# A nanobody against a Rhodobacterales Impact domain

A helical surface that mixes charged and nonpolar side chains poses a chemical problem: a binder must cover the greasy patches without stranding nearby charges away from water. The target here, an Impact N-terminal domain-containing protein from Rhodobacterales, offers such a surface near its C-terminus. All structures and binding effects below are computed and would need testing at the bench.

Target: MRQLTGIVSDRGSKYAVSGGPAASREEVDAFLKDLKRDKKFAKATHNTWAVLLPDGTPLKGDDGEAGAGMVIVRMLERAELTGQLIVVTRWYGGKHLGGDRFRHVQTCVSEWLDSFAD

Starting nanobody: QVQLQESGGGLVQAGGSLKLSCTASGLTFNIVVMGWFRQIARKKREFVASIGRWTGRTNYLDSVKGRFIISRDDAKNTLYLQMNSLKPEDTAVYYCAAKGFGGKRTSFSTPDYWGQGTQVTVSS

Backbone model:
Amino acid sequence: MRQLTGIVSDRGSKYAVSGGPAASREEVDAFLKDLKRDKKFAKATHNTWAVLLPDGTPLKGDDGEAGAGMVIVRMLERAELTGQLIVVTRWYGGKHLGGDRFRHVQTCVSEWLDSFAD
Amino acid sequence: QVQLQESGGGLVQAGGSLKLSCTASGLTFNIVVMGWFRQIARKKREFVASIGRWTGRTNYLDSVKGRFIISRDDAKNTLYLQMNSLKPEDTAVYYCAAKGFGGKRTSFSTPDYWGQGTQVTVSS
């Protein structure tokens, strides 16, 4: 599991992104369980996630951030990246972000994808 | 496997401009960073510029900042280098380079893929 923390801080909301190999729903569930062993992530407002399985089938979960899983799916499809689960974690800061919440998801995924290089 | 092909090199007078292109083909979905290196005669290849595929974050060699502009067209799998205010010191073979997903994570100083190079010659 590779994590980037402190990616975005906006109006009290804070974001992190985690990712790693997962090629089946069982591996997704195991990854999410492992992530949530850390209380900070277990108590996060949203752990939004997506993966493209090796056959291209998308799996996603909004975890209460409606529409955010599909944002991740679209970015994985554009990257043609299969077998990598991405989880965008949000800790709610007391103010609504409106449409910016999806932009921050995109920022987290973009930073994670580019983080294989300097 | 990725193949990189440069074009746009040539002879130009000092103060002039050139735009280099690099088209990527093959398993290009694995690329996460692209950039340019150059080799001045009898010297080691040196980094010139890079761009992150997803963030669009750019980095430049100090001596080219403000004169060179790197950009990328994702739809065409093409990398560009706009070179302005060219100096005789910019004379080199320019190489397109890329770093792939799934390799050991290191700096862009060790790219995974290289083009064959295109000559840029700046006369005084």

Numbering runs sequentially along each chain rather than by an antibody scheme. Each design is built on the best one so far, called the baseline, and compared with it. Substitutions are always in the binder.

## CDR1 and CDR2 beside the helices

The first design makes R53S in CDR2. The starting nanobody has no reliable pose, so R53 has no assignable partner. The predicted binding call for R53S is a loss. The pose remains uncertain, leaving no contacts to explain the result.

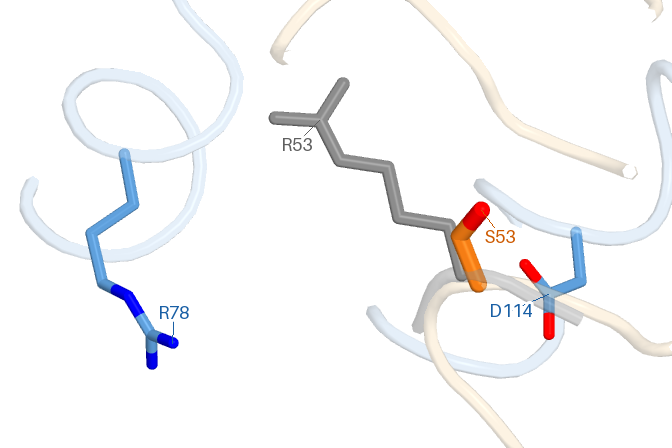
R53S near target R78 and D114, with the old side chain gray, the new one orange and target residues blue. Dashes in these pictures mark polar contacts in a single prediction; the discussion ignores those that don't recur across predictions.

The next design pairs F29G in CDR1 with R53Q, again at positions without known contacts. Given these, the binder is predicted to bind better, and this becomes the baseline. A pose emerges in which G29 grazes target R78, A79 and E80, and Q53 grazes target D114. Shedding bulk or charge may let the loops settle, but the two effects cannot be separated.

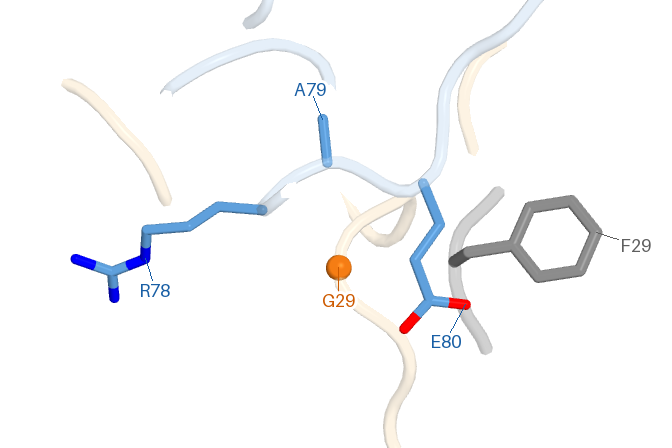
F29G beside target R78, A79 and E80.

## The aromatic positions and their neighbors

W54Y and F101Y alter two rings. Binder W54 lies against target M75, R78, A79, S110, L113 and D114, with a backbone hydrogen bond to D114, while F101 in CDR3 rests on target L81, Q84, W112 and F116. It would seem that the pair leaves predicted affinity much lower. No dependable pose survives. Tyrosine may cover too little surface at 54, or bring a hydroxyl into nonpolar surroundings at 101.

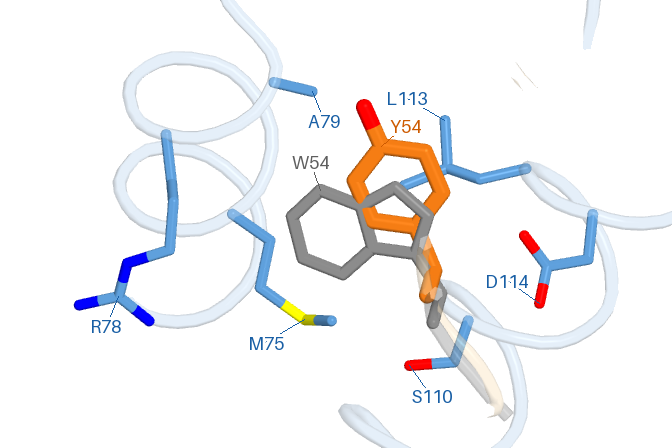
W54Y among target M75, R78, A79, S110, L113 and D114.

G52L and F101L replace a glycine that just reaches target D114 and the same CDR3 ring. Relative to the baseline, they make the modelled interaction far weaker. The pose is again uncertain; leucine may be a poor neighbor for the aspartate, a poor stand-in for the ring, or both.

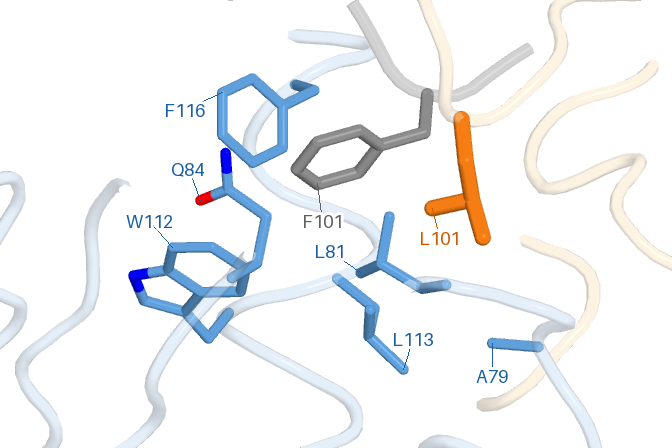
F101L, laid onto the earlier design's pose, with target A79, L81, Q84, W112, L113 and F116.

## The C-terminal edge

The binder is next changed by G52K and R105P, where G52 skims target D114 and R105 skims target R2, S115 and F116. What follows for predicted binding is enhancement, and both are carried forward. K52 lies against D114 and hydrogen bonds to the backbone of target A117, while P105 nestles against R2 and F116. Binder T106 gains a backbone hydrogen bond with target D118 as binder F108 loses one with A117. Lysine plausibly suits this acidic end of the target, though its share of the gain is unknown.

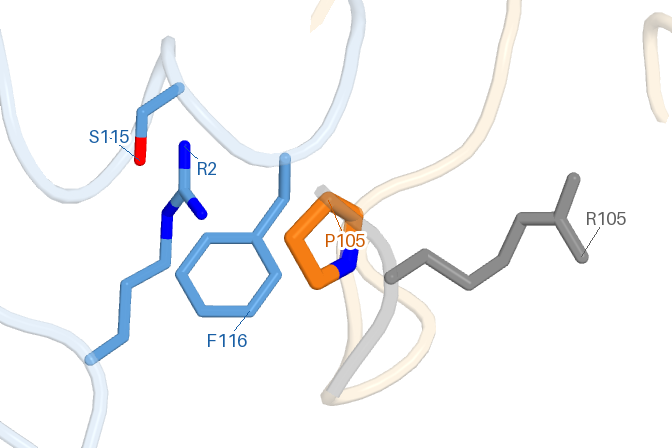
R105P beside target R2, S115 and F116.

T55S and T106S each remove a methyl group. Binder T55 touches target S110, E111 and D114, hydrogen bonding to D114 through both backbone and side chain; T106 pairs its backbone with those of target F116 and D118. Carrying both, the modelled complex appears less stable than the baseline. These hydrogen bonds persist, but S55 loses the close packing, which suggests that the methyl fills useful space.

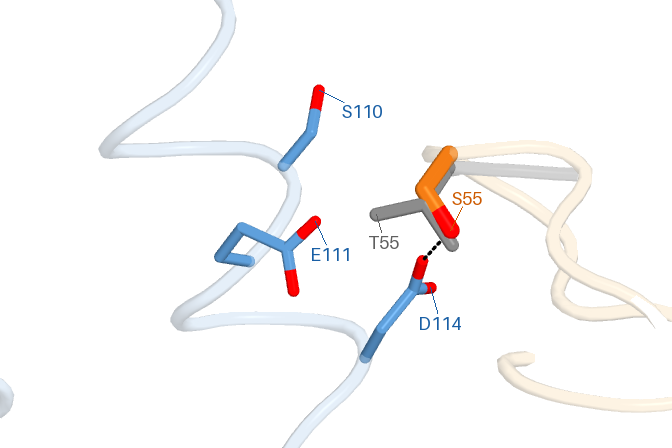
T55S beside target S110, E111 and D114.

F101S and T106W remove the ring from target L81, Q84, W112 and F116 and add one where threonine pairs with the target backbone. The predicted binding call is a large loss. S101 makes no lasting contact, and binder P105 leaves target R2. W106 lies on target F116 and A117 and hydrogen bonds to the F116 backbone, but the former backbone pairing is gone. A new ring here apparently cannot offset these losses.

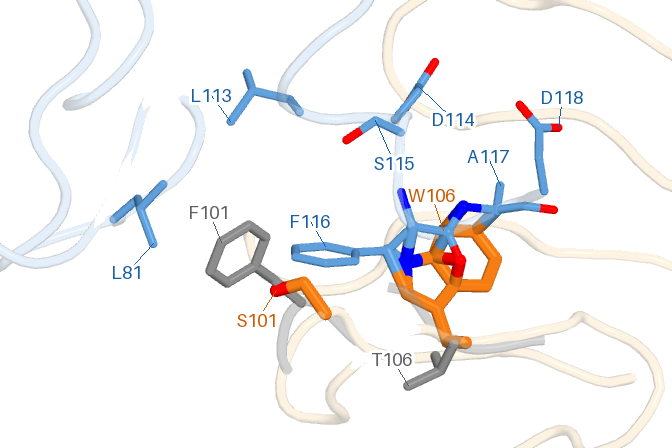
T106W and F101S with target L81, L113, D114, S115, F116, A117 and D118.

## Around target F116 and A117

V32I lengthens a CDR1 side chain that rests on target A117. Given this substitution, the binder is expected to bind much better, and it becomes the baseline. I32 reaches target F116 as well as A117, and binder L27 now lies against target E80. The gain belongs to one added carbon, which probably fills a nonpolar gap.

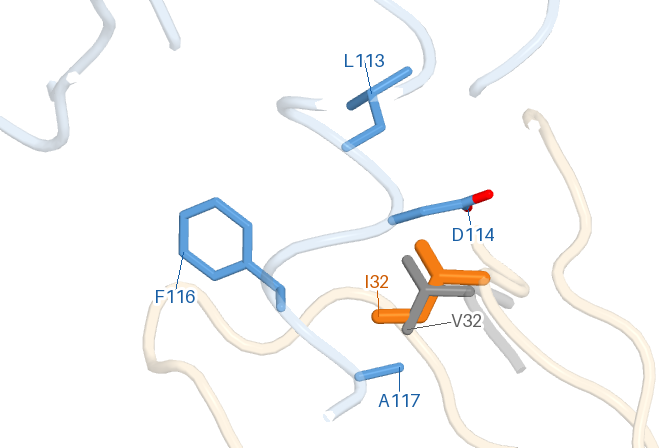
V32I with target L113, D114, F116 and A117.

I32L reshapes that contact with F116 and A117, while S107G trims a serine that brushes target D118. It would seem that these leave predicted affinity lower. L32 keeps only F116, G107 brushes A117 and D118, and binder T106 loses its backbone bond to D118. Different branching or a looser CDR3 could be responsible.

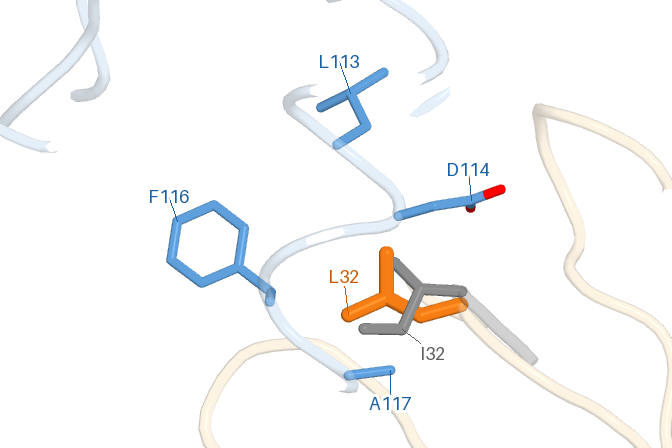
I32L with target L113, D114, F116 and A117.

K52G and P105R restore two starting residues, replacing a lysine on target D114 and A117 and a proline on target R2 and F116. They make the modelled interaction far weaker than the baseline's. G52 hardly reaches D114, R105 brings its positive charge close to R2, and binder L27 leaves target E80. Lost lysine contacts and charge repulsion are both possible causes.

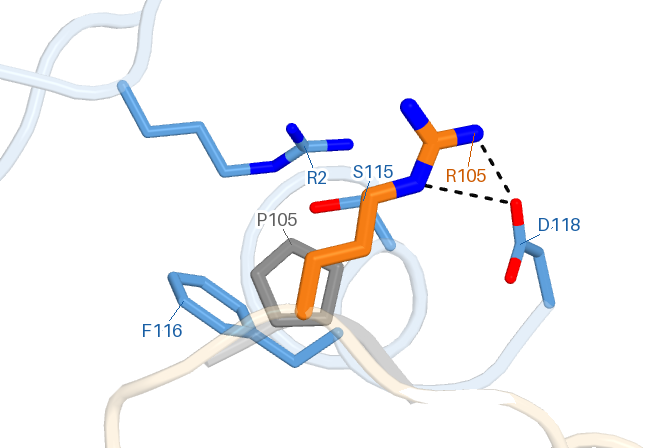
P105R near target R2, S115, F116 and D118.

## The acidic borders

The binder is changed by G29A and K52F, where G29 grazes target R78, A79 and E80 and K52 lies on target D114 and A117. What follows for predicted binding is severe impairment. A29 packs against E80 and F52 keeps the lysine's neighbors, but the L27 contact with target E80 and the T106 backbone bond to target D118 disappear. A ring may be unable to replace positive charge among acids, or alanine may shift CDR1.

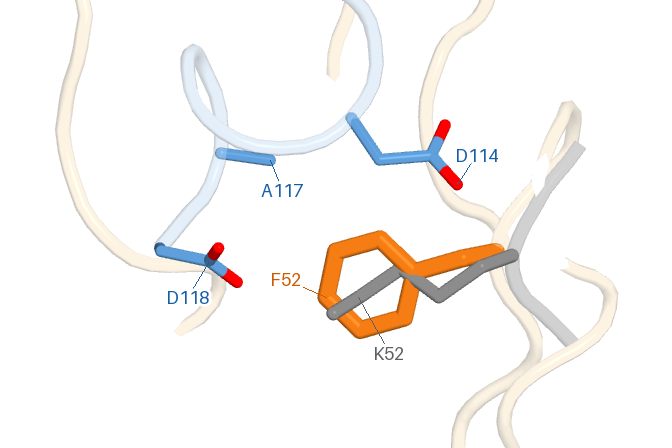
K52F beside target D114, A117 and D118.

T55L and F101R replace the threonine on target S110, E111 and D114 and the ring now touching target L81, Q84, W112, L113 and F116. With both, the modelled complex appears less stable than the baseline. L55 retains S110, E111 and the backbone bond to D114, but has no hydroxyl to offer. R101 keeps L81 and F116 and hydrogen bonds to the backbone of target A79. Binder D74 gains a salt bridge with target R78, while L27 leaves E80. The new polar contacts seem insufficient to repay what is lost.

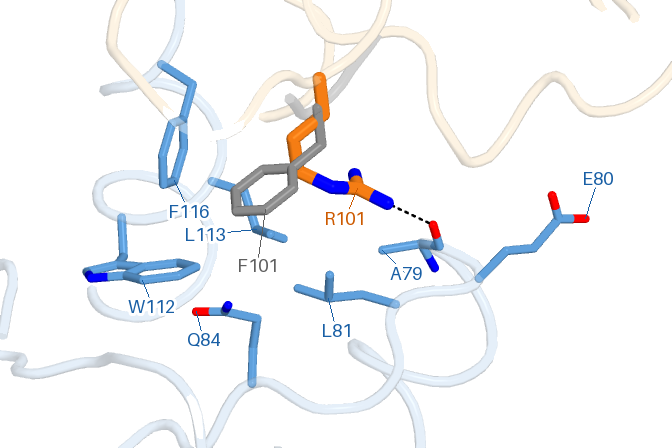
F101R with target A79, E80, L81, Q84, W112, L113 and F116.

## Between the helices and along CDR3

I32L and W54F alter the isoleucine on target F116 and A117 and the tryptophan spanning both helices. The predicted binding call is a large loss. L32 keeps both partners this time, while F54 retains target A79, S110, L113 and D114 but no longer reaches M75 or R78. The smaller ring is the likelier cause, though it is not tested alone.

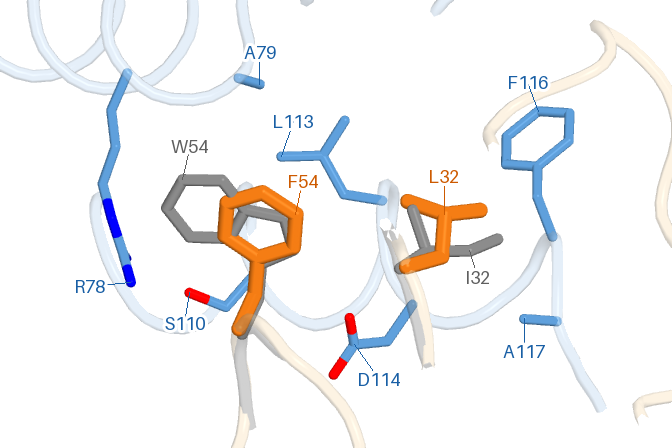
W54F and I32L with target R78, A79, S110, L113, D114, F116 and A117.

P105R and T106G replace the proline on target R2 and F116 and the threonine paired with the backbones of target F116 and D118. With these in place, the binder is predicted to bind better, and this becomes the baseline. R105 lies on F116, still close to the like charge of R2, and G106 keeps the backbone bond to F116 only. In CDR1, G29 hydrogen bonds to target E80, and N30 to the backbones of target A79 and E80. Binder V33 and K52 leave target A117, and F101 leaves Q84. Glycine may let the binder reseat. Since arginine is tolerated here, the earlier loss with K52G and P105R may owe more to the missing lysine.

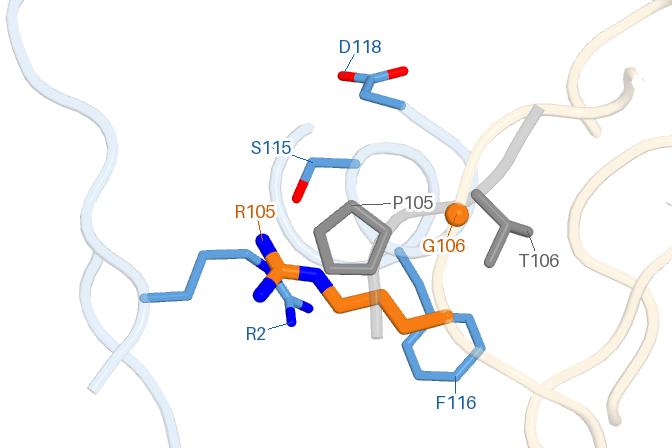
P105R and T106G near target R2, S115, F116 and D118.

T55S and F101L shrink the threonine on target S110, E111 and D114 and the ring on target L81, L113 and F116. It would seem that they leave predicted affinity much lower. S55 again keeps its hydrogen bonds but loses its packing, and L101 falls short of L113. Reduced surface coverage at either position could explain the drop.

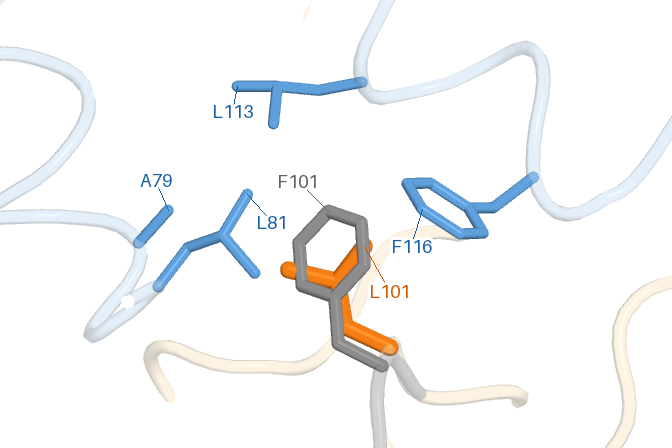
F101L with target A79, L81, L113 and F116.

## What the target asks of a binder

The best design overall carries F29G, V32I, G52K, R53Q and T106G. It has a confidently modelled interface and is predicted to bind far better than the start.

Final nanobody: QVQLQESGGGLVQAGGSLKLSCTASGLTGNIIVMGWFRQIARKKREFVASIKQWTGRTNYLDSVKGRFIISRDDAKNTLYLQMNSLKPEDTAVYYCAAKGFGGKRGSFSTPDYWGQGTQVTVSS

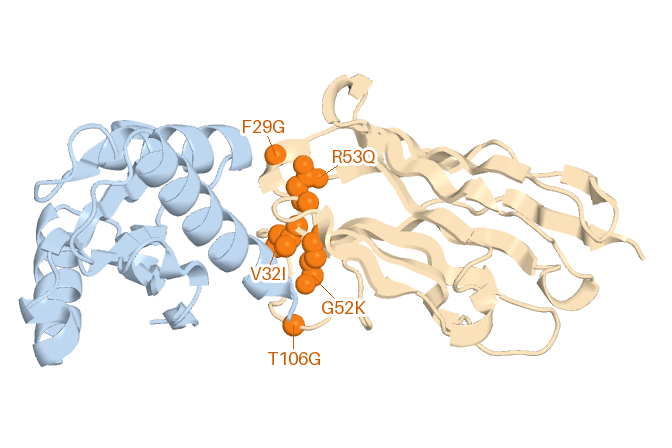
The whole final complex, with the target pale blue, the binder pale orange and side chains that differ from the start as orange spheres.

The predictions favor a nonpolar center built from binder W54, which bridges the helices, F101 on target L81, L113 and F116, and I32 on target F116 and A117. Isoleucine is the only improvement isolated by a single substitution; the other preferences are inferred from paired changes and contacts.

Around this center they favor T55, whose hydroxyl bonds to target D114 and whose methyl adds packing, and complementary charges: binder K52 with target D118, R57 with E111, and D74 with R78. Glycines at binder positions 29 and 106 accompany backbone hydrogen bonds to target E80 and F116, while position 105 accepts proline or arginine depending on context.

The predictions argue against smaller rings at 54, any of the tested replacements for F101, leucine at 32, serine or leucine at 55, and uncharged residues at 52.